# Supplementary Note: Mutational Analysis of a Nanobody Interface on the CRISPR Protein Csm2

The target was Csm2 from Bacteroidota, a small subunit of the type III-A CRISPR effector complex. The binder was a nanobody. All structures and outcomes below were computed, not measured; they came from a structure prediction model and may not reflect real binding.

The site posed a mixed chemical problem. It lay on target helices where apolar residues (Ile45, Phe49, Val118, Ala119) were interspersed with positive (Arg46, Lys53, Lys122) and negative (Glu115, Glu123) ones. A binder therefore had to bury greasy surface without leaving charged neighbours poorly matched. In the starting model, Leu32 of CDR1, Phe50 and Leu52 of CDR2, and Leu103 of CDR3 supplied apolar contacts, while Ser54, Asn59 and Tyr101 added hydrogen bonds.

Residues were numbered sequentially along each chain, not by an antibody scheme. Each mutant was compared with the parent, the best design at that point.

Target sequence: MPTKIHPSILTNGITDVEPFREWGQHLATARDEKGRDAKLTTAQIRKFFGEVKKIQADFENKKGEIILLTPKLAYAVGRDKGKIGLKSLYDLLTPLIAEINKDKARFRVFVQVFEAIVAYHKEFVKE

Starting binder sequence: QVQLQESGGGLVQPGGSLRLSCAASGFTSSILSMRWYRQAPGEEREFVAFILWSIGLTNYADSVKGRFTISRDNGKNTLYLQMNSLKPEDTAVYFCVATTYALDDSWGQGTQVTVSS

Co-folded model of the target and the binder:
């Protein structure tokens, strides 16, 4: 399992991308206990990253939607039958989402974390 | 909608240095990250270096750590790869790649680097 990302990053900022590279690789290459493909797909990550970017583009009107990302992720995990890739994204992001509290500076760092994860996921994913 | 143009490749002796450039144009505000890849004849493309565009943090392949530095130019939308202590095994075509927020990749045409005594 990659190094857990503590919510304090939302106030301290990003100083090292290696944890995000580890997470991106994990998400892009996950396999279940039978060795079957269980990766987070590009389509899945694009959907949630797109929602985050829409909130960023109109933060003052949409900051109330940030906390709703968690139930949306939970619903998607259930529809995906709990596959490791999407479940891991849920486990990674939901502790961070919970600590944003509609704060613009905290949300900005959250977006940077997600950007790093998406960029590294793209590096490792093979579809 | 991002276009990339590499330059700076060439022939150099082992131990030498080169600086590659990648000029980005078009809708450059959509850039999420940029990477350098390289490909030797008969080989698959190999990751070399990464930079996250918004905050400038970087990552490198183990084979180039300490020798290569990826960087960006303020205000010109230009990506660089400073390559020091070059070895024959660094011989390859080097590509810059931009990943956009839509998660689409734009590739440059590549620039040849040849390290030979």
């Amino acid at each position: 399992m990659p190094t857990k990302i503590h919510p304090s990053i939302l106030t301290n900022g990003i100083t090292d991308v290696e944890p995000f590279r580890e997470w991106g690789q994990h998400l892009a290459t996950a396999r279940d206990e039978k060795g079957r493909d269980a990766k987070l797909t590009t389509a899945q990550i694009r959907k949630f990253f797109g929602e985050v970017k829409k909130i960023q583009a109109d933060f003052e009107n949409k900051k109330g939607e940030i906390i709703l990302l968690t139930p949306k992720l939970a619903y998607a995990v259930g529809r995906d039958k709990g596959k490791i890739g999407l479940k891991s994204l849920y486990d990674l992001l939901t502790p961070l989402i919970a600590e944003i509290n509609k704060d613009k500076a905290r949300f900005r760092v959250f977006v940077q974390v997600f950007e790093a994860i998406v960029a590294y996921h793209k590096e490792f994913v093979k579809e | 909608q991002v276009q990339l143009q590499e330059s700076g490749g060439g022939l150099v002796q082992p131990g030498g240095s080169l600086r590659l450039s990648c000029a980005a144009s078009g809708f450059t505000s959509s850039i999420l990250s940029m990477r350098w890849y390289r490909q030797a004849p008969g080989e698959e493309r190999e990751f070399v270096a990464f930079i996250l565009w918004s905050i400038g943090l970087t990552n490198y392949a183990d084979s180039v750590k300490g020798r290569f530095t990826i960087s960006r130019d303020n205000g010109k939308n230009t990506l660089y790869l400073q390559m020091n202590s070059l070895k024959p095994e660094d011989t390859a075509v080097y590509f810059c790649v931009a990943t956009t927020y839509a998660l689409d990749d734009s590739w440059g045409q590549g620039t040849q680097v040849t390290v030979s005594s």

## 1. Mutant p.Thr58Ile + p.Asn59Leu

Effect of p.Thr58Ile with p.Asn59Leu on the target: probable impairment. The parent was retained. Both residues sat in CDR2. Asn59 had hydrogen-bonded to the target's Glu18 and Arg21 and packed against Tyr120; Leu59 kept only the Tyr120 contact. Residue 58 made marginal contact before and after. The loss of polar partners that leucine could not satisfy probably contributed, although the two mutations were not separated.

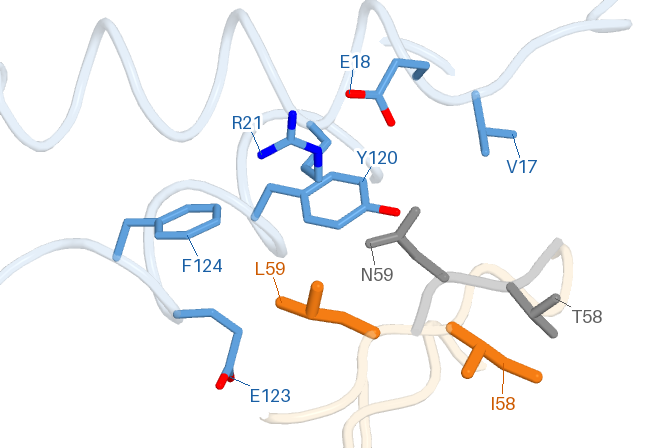
Close-up of p.Thr58Ile and p.Asn59Leu near target Glu18, Arg21 and Tyr120, with the old side chains in gray, the new ones in orange and target residues in blue. Dashes in these pictures mark polar contacts in a single prediction; the description keeps to bonds found in a majority of the models.

## 2. Mutant p.Leu32Pro + p.Ser54Phe

Following p.Leu32Pro and p.Ser54Phe, the binder–target complex was predicted to show severely impaired binding, and the parent stood. In the parent, Leu32 (CDR1) lay against the target's Glu115, Val118 and Ala119, and Ser54 (CDR2) hydrogen-bonded to Glu115. The model could not place either new residue reliably, so contacts did not explain the result. Proline's rigidity may have disturbed CDR1, but the pair could not be disentangled.

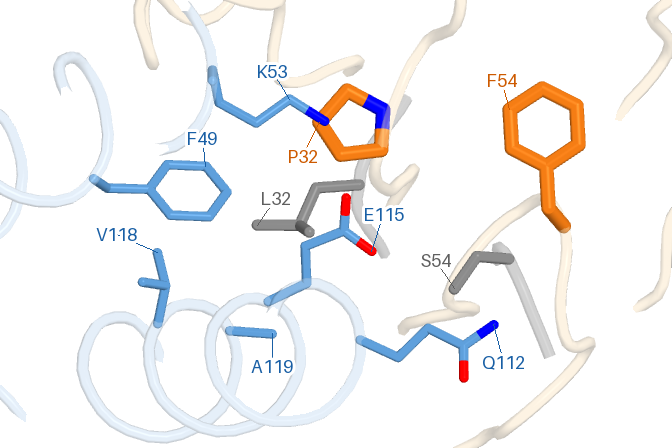
Close-up of p.Leu32Pro and p.Ser54Phe near target Glu115, Val118 and Ala119.

## 3. Mutant p.Leu32His + p.Phe50His

The binder with p.Leu32His and p.Phe50His was expected to bind the target less avidly than the parent, which was kept. His32 retained the parent leucine's contacts, added Phe49, and hydrogen-bonded through its side chain to the backbone of the target's Glu115. His50, in CDR2, still touched Ala119 and Tyr120 and gained a hydrogen bond to Glu123. Elsewhere, the backbone hydrogen bond from Leu103 to Lys122 disappeared. Contacts alone did not account for the decline; the cost of burying two polar rings may have outweighed the new bonds.

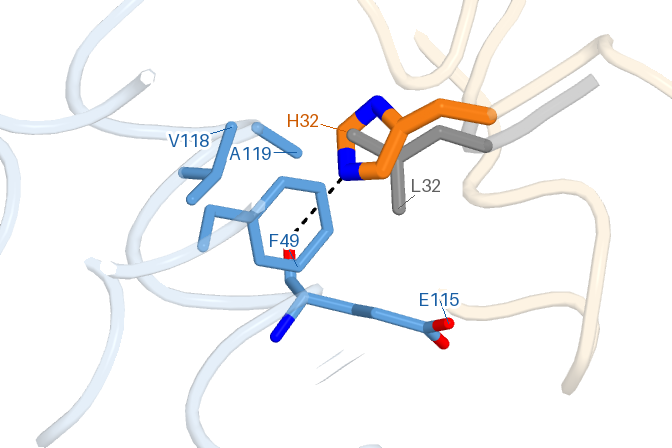
Close-up of p.Leu32His near target Phe49, Glu115, Val118 and Ala119.

## 4. Mutant p.Tyr101Arg + p.Ala102Ser

Bearing the p.Tyr101Arg and p.Ala102Ser substitutions, the binder was predicted to bind the target less strongly, so neither was carried forward. Tyr101, in CDR3, had packed on the target's Phe49, Lys53 and Glu115 and hydrogen-bonded to Glu115. Arg101 formed a salt bridge with Glu115 but lost the packing. Residue 102 kept its backbone hydrogen bond to Arg46. A positive charge introduced in the region of Lys53 may have offset the salt bridge's benefit.

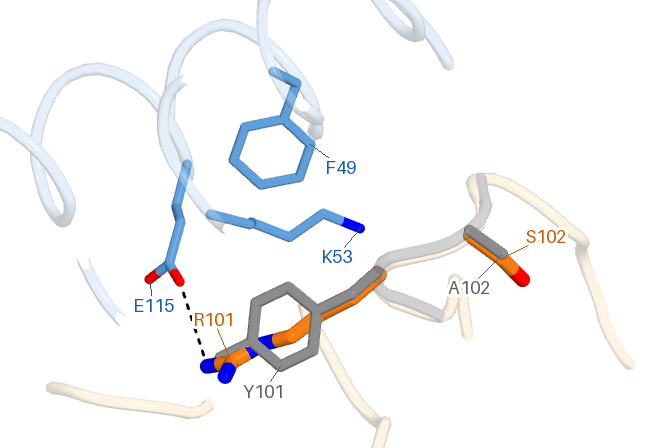
Close-up of p.Tyr101Arg and p.Ala102Ser near target Phe49, Lys53 and Glu115.

## 5. Mutant p.Thr28Ile

Effect of p.Thr28Ile on the target: probably neutral. The parent was left unchanged. Residue 28 lay in CDR1 but had no stable contact with the target, either as threonine or as isoleucine. Exchanging a small polar side chain for a larger apolar one therefore changed little at the interface, as would be expected of a position outside it.

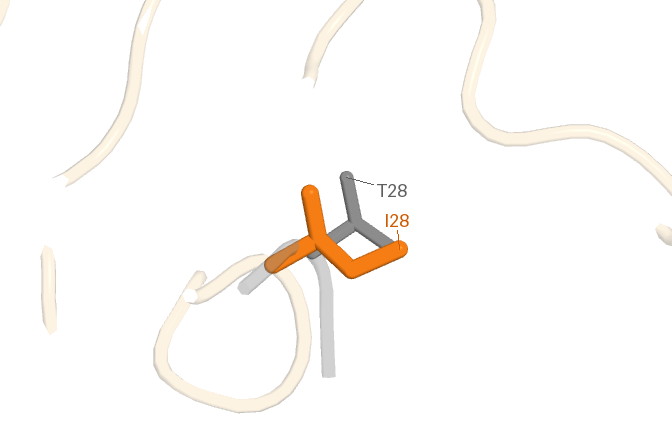
Close-up of p.Thr28Ile, with no target residue close enough to be drawn.

## 6. Mutant p.Leu32Ala

Following p.Leu32Ala, the binder–target complex was predicted to show severely impaired binding, and the parent remained in place. This mutation tested position 32 alone. Leucine had covered the target's Glu115, Val118 and Ala119; alanine was not positioned dependably by the model, leaving no new contacts to interpret. The likeliest inference was that alanine, though apolar, offered too little surface here.

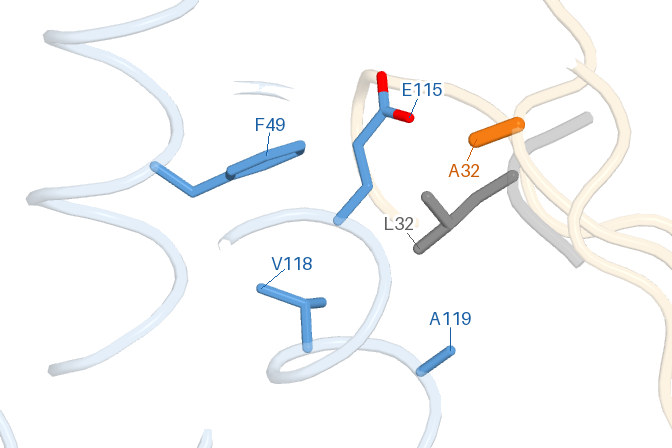
Close-up of p.Leu32Ala near target Phe49, Glu115, Val118 and Ala119.

## 7. Mutant p.Tyr101Asn + p.Asp104Tyr

The binder with p.Tyr101Asn and p.Asp104Tyr was expected to bind the target more avidly than the parent, and it became the new parent. Both mutations fell in CDR3. Asn101 kept contact with the target's Lys53 but gave up Phe49 and Glu115, including the hydrogen bond to Glu115. Asp104 had made only marginal contact with Arg46, whereas Tyr104 packed against it. Arg35 also gained contact with Lys122 and a hydrogen bond to the backbone of Ala119. Aromatic packing on arginine was a plausible source of the gain, but the pair was not separated here.

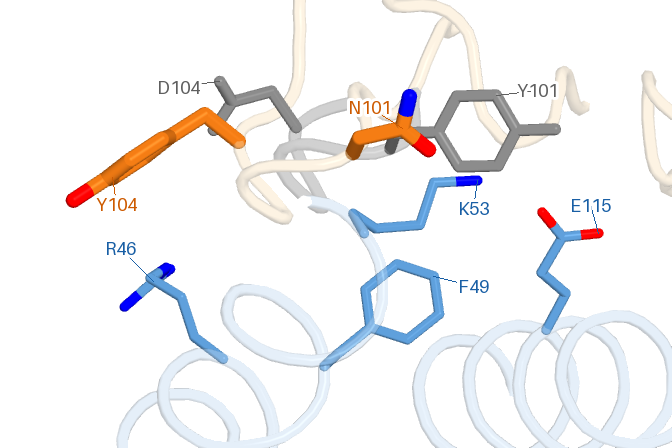
Close-up of p.Tyr101Asn and p.Asp104Tyr near target Arg46, Phe49, Lys53 and Glu115.

## 8. Mutant p.Leu103Met

Bearing the p.Leu103Met substitution, the binder was predicted to bind the target far less strongly; the parent was retained. In this parent, Leu103 of CDR3 packed on the target's Thr42, Ile45, Arg46, Phe49 and Val118, and its backbone hydrogen-bonded to Arg46. Met103 kept most of the packing but lost Phe49 and the backbone bond. Because methionine is also apolar and of similar size, the site appeared sensitive to side-chain shape as well as polarity.

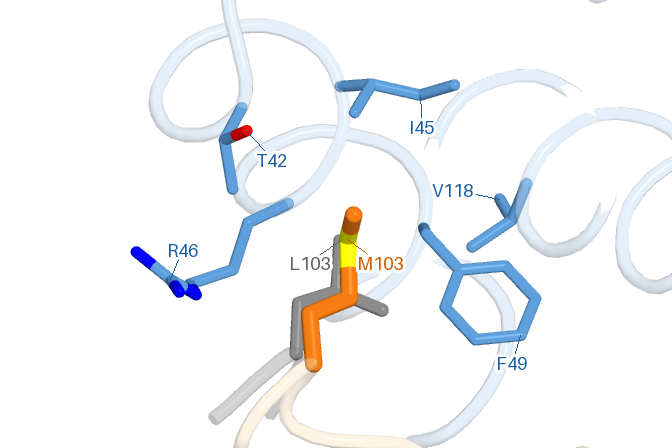
Close-up of p.Leu103Met near target Thr42, Ile45, Arg46, Phe49 and Val118.

## 9. Mutant p.Tyr104Gly

Effect of p.Tyr104Gly on the target: probable impairment. Tyr104 stayed in the parent. Glycine, having no side chain, left the target's Arg46 without its aromatic partner. Leu32 gained contacts with Val118 and Ala119, and Asn101 with Phe49, yet these did not compensate in the prediction. This single change supported a useful role for the Tyr104 side chain, though it compared tyrosine with glycine and not with the original aspartate.

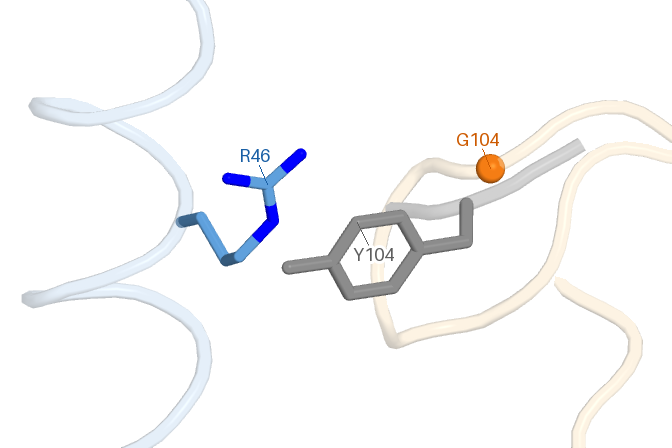
Close-up of p.Tyr104Gly near target Arg46.

## 10. Mutant p.Asp105Glu

Following p.Asp105Glu, the binder–target complex was predicted to show impaired binding, and Asp105 was kept. The aspartate, in CDR3, formed a salt bridge with the target's Lys122; the glutamate touched Lys122 without forming that bridge. Asn59 also lost a hydrogen bond to Glu123. As the charge was the same, the longer side chain was probably a poorer match for this lysine.

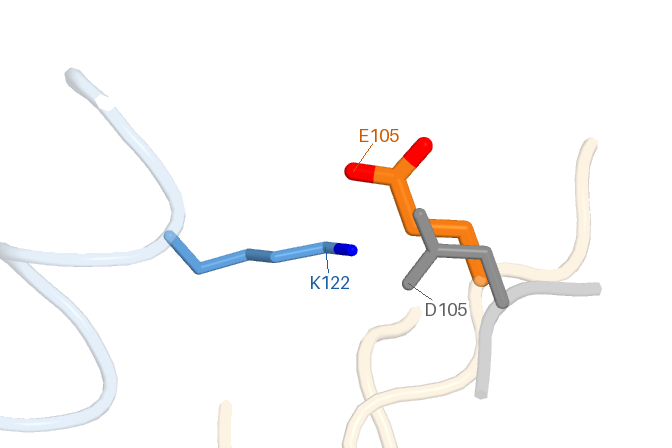
Close-up of p.Asp105Glu near target Lys122.

## 11. Mutant p.Leu32Phe + p.Leu52Trp

The binder with p.Leu32Phe and p.Leu52Trp was expected to bind the target far less avidly than the parent, which was unchanged. Contacts at both positions actually increased: Phe32 reached the target's Val118 and Ala119 in addition to Phe49 and Glu115, and Trp52 added Gln112 to Glu115 and Ala116. Meanwhile, Arg35 lost its hydrogen bond to the backbone of Ala119 and lay near the like-charged Lys122. Excess bulk may have disturbed the surrounding fit; the two mutations were not tested apart.

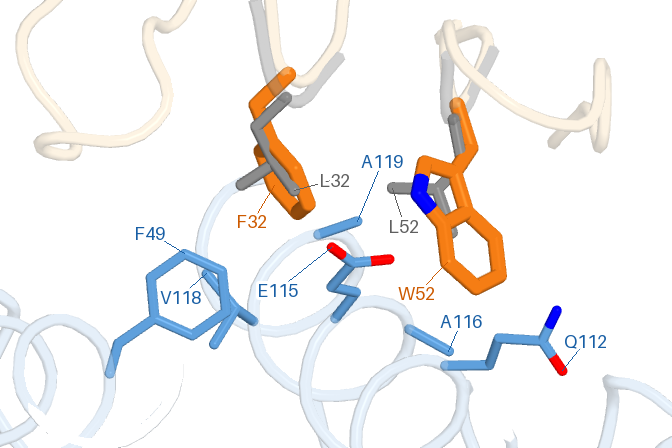
Close-up of p.Leu32Phe and p.Leu52Trp near target Phe49, Gln112, Glu115 and Ala119.

## 12. Mutant p.Leu32Val + p.Leu52His

Bearing the p.Leu32Val and p.Leu52His substitutions, the binder was predicted to bind the target far less strongly, and both leucines were kept. Leu32 had packed on the target's Phe49 and Glu115, and Leu52, in CDR2, on Glu115 and Ala116. Neither replacement could be located with assurance, so the contacts were uninformative. Valine's smaller size and histidine's polarity were both possible causes.

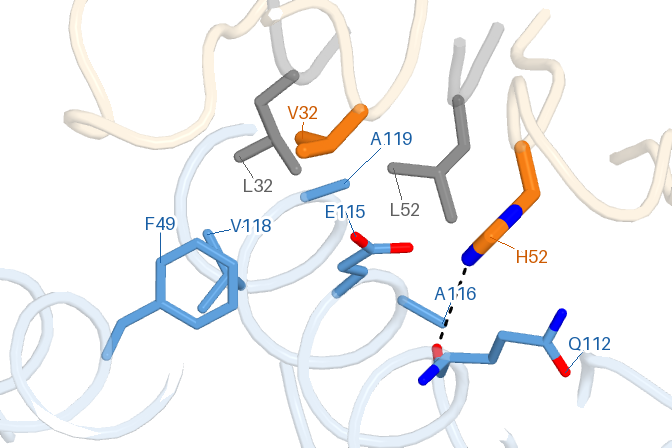
Close-up of p.Leu32Val and p.Leu52His near target Phe49, Glu115, Ala116 and Val118.

## 13. Mutant p.Leu103Asn

Effect of p.Leu103Asn on the target: probable severe impairment. The parent was kept. Leu103 had occupied a largely apolar area formed by the target's Ile45, Phe49 and Val118, among others. The model offered no trustworthy position for Asn103, so its contacts could not be compared. A polar amide was probably ill suited to these apolar neighbours.

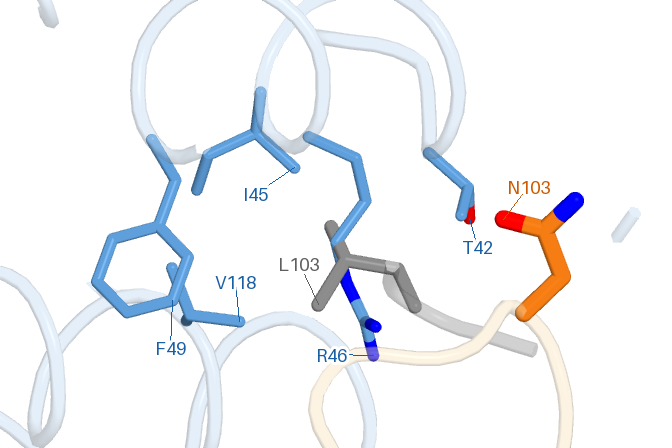
Close-up of p.Leu103Asn near target Ile45, Arg46, Phe49 and Val118.

## 14. Mutant p.Leu52Gly + p.Leu103Tyr

Following p.Leu52Gly and p.Leu103Tyr, the binder–target complex was predicted to show severely impaired binding; the parent was retained. Gly52 removed the side chain that had covered the target's Glu115 and Ala116, while Tyr103 replaced the leucine packed among Ile45, Phe49 and Val118 with a larger, partly polar ring. Neither new residue was modelled securely. Lost apolar surface at 52 and excess size at 103 were both plausible, and their shares remained unknown.

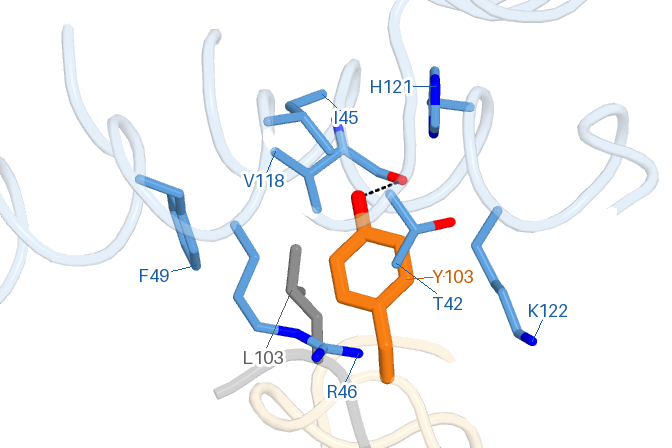
Close-up of p.Leu103Tyr near target Ile45, Phe49, Val118 and Lys122.

## 15. Mutant p.Leu103Gln

The binder with p.Leu103Gln was expected to bind the target far less avidly than the parent, which again stood. Gln103 held on to the target's Thr42 and Val118 but lost Ile45, Arg46 and Phe49. Its backbone hydrogen bond moved from Arg46 to Lys122. Polarity at an apolar contact point probably weakened the packing.

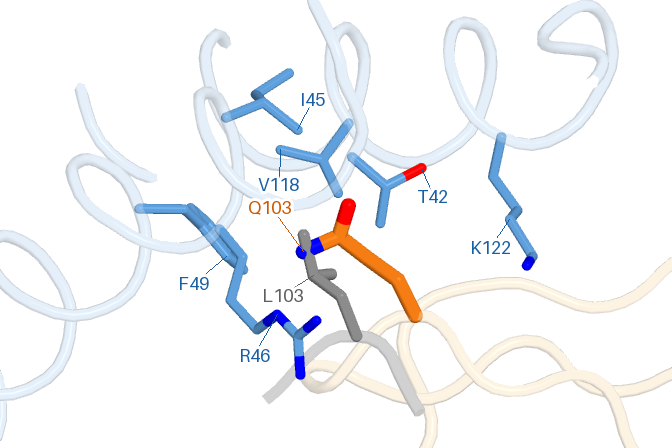
Close-up of p.Leu103Gln near target Thr42, Ile45, Phe49, Val118 and Lys122.

## 16. Mutant p.Ile55Gln

Bearing the p.Ile55Gln substitution, the binder was predicted to bind the target more strongly, and the mutant became the parent. Ile55, in CDR2, had only packed on the target's Gln112. Gln55 preserved that contact while its side chain hydrogen-bonded to the backbone of Gln112 and to Glu115. Ser54 lost its own bond to Glu115, and Arg35 lost its bond to the backbone of Ala119. An amide probably suited these polar partners better than an alkyl group.

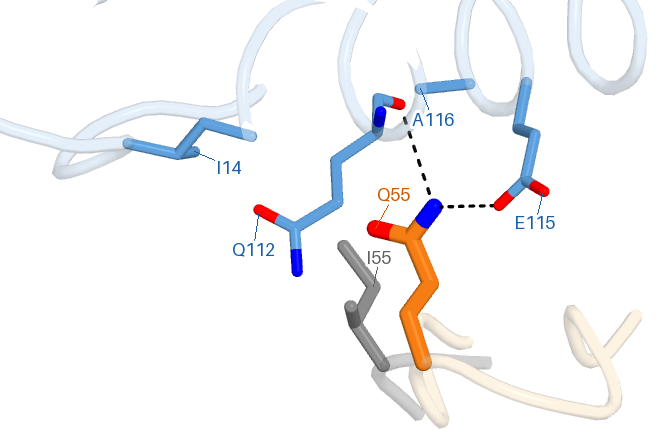
Close-up of p.Ile55Gln near target Ile14, Gln112, Glu115 and Ala116.

## 17. Mutant p.Arg35Trp + p.Ala102Ser

Effect of p.Arg35Trp with p.Ala102Ser on the target: probable improvement. Both mutations were carried into the new parent. Arg35, in CDR1, had packed on the target's Lys122 despite their like charges. Trp35 covered Ala119, Lys122 and Glu123. Ser102 kept the backbone hydrogen bond to Arg46 that Ala102 had made. Removal of the charge conflict probably helped, but the share due to Ser102 was not isolated.

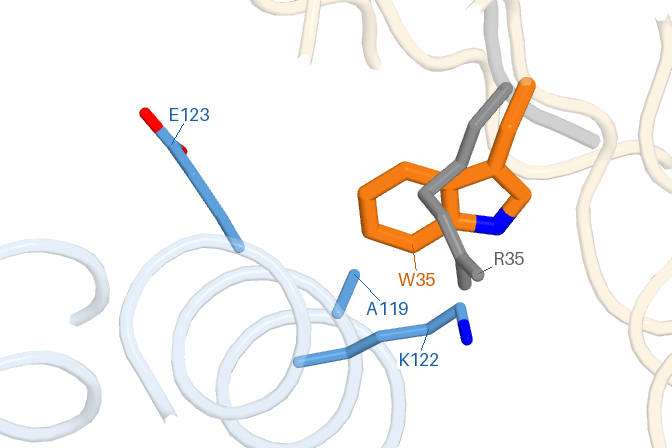
Close-up of p.Arg35Trp near target Ala119, Lys122 and Glu123.

## 18. Mutant p.Leu32Met

Following p.Leu32Met, the binder–target complex was predicted to show essentially unchanged binding, and Leu32 was retained. Met32 packed on the target's Phe49 and Glu115, just as leucine had; the only recorded loss was contact between Leu52 and Ala119. Two apolar side chains of similar size were probably interchangeable here.

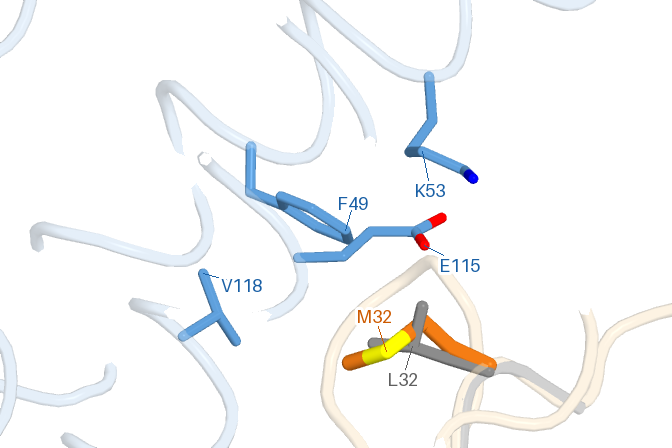
Close-up of p.Leu32Met near target Phe49, Lys53, Glu115 and Val118.

## Best design and lessons for this target

The overall best design was the mutant from section 17, which carried p.Arg35Trp, p.Ile55Gln, p.Tyr101Asn, p.Ala102Ser and p.Asp104Tyr. It was predicted to bind far better than the starting design, with a confidently modelled interface.

Final binder sequence: QVQLQESGGGLVQPGGSLRLSCAASGFTSSILSMWWYRQAPGEEREFVAFILWSQGLTNYADSVKGRFTISRDNGKNTLYLQMNSLKPEDTAVYFCVATTNSLYDSWGQGTQVTVSS

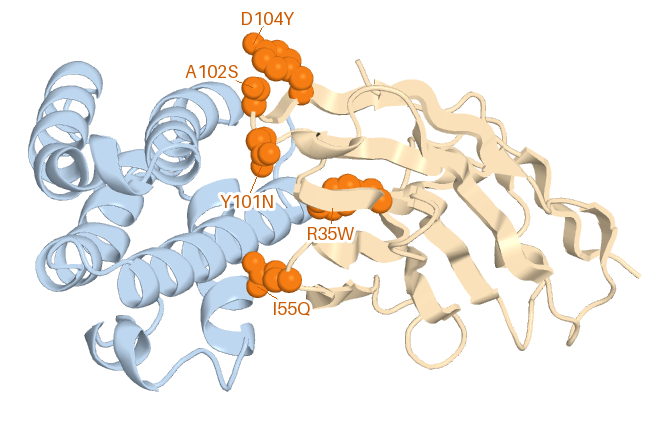
The whole final complex, with the target in pale blue, the binder in pale orange and the side chains that differ from the start as orange spheres.

The predictions favored an apolar core edged with matched polar groups. Position 103 was the most exacting: leucine packed on the target's Ile45, Arg46, Phe49 and Val118, and methionine, asparagine and glutamine were each far worse alone. Position 32 favored leucine or methionine against Phe49 and Glu115; alanine alone was far worse, while proline, histidine, phenylalanine and valine failed only in combinations. Leucine also appeared preferable at 52, although each alternative there was tested alongside another mutation.

Around this core, the predictions favored glutamine at 55 for Gln112 and Glu115, aspartate at 105 for Lys122, and tyrosine at 104 for Arg46. Tryptophan at 35, near Ala119, Lys122 and Glu123, looked better than arginine, with the caveat that Ser102 arrived with it. Asparagine at 101 was compatible with Lys53, but its own contribution was unresolved, as were those of Asn59 and Phe50, whose replacements were tested only in pairs.

The patterns to avoid were polar or poorly shaped side chains at 103, a truncated side chain at 32, and positive charge facing Lys122. More contacts did not guarantee a better prediction: the bulky pair at 32 and 52 gained several and still fared far worse.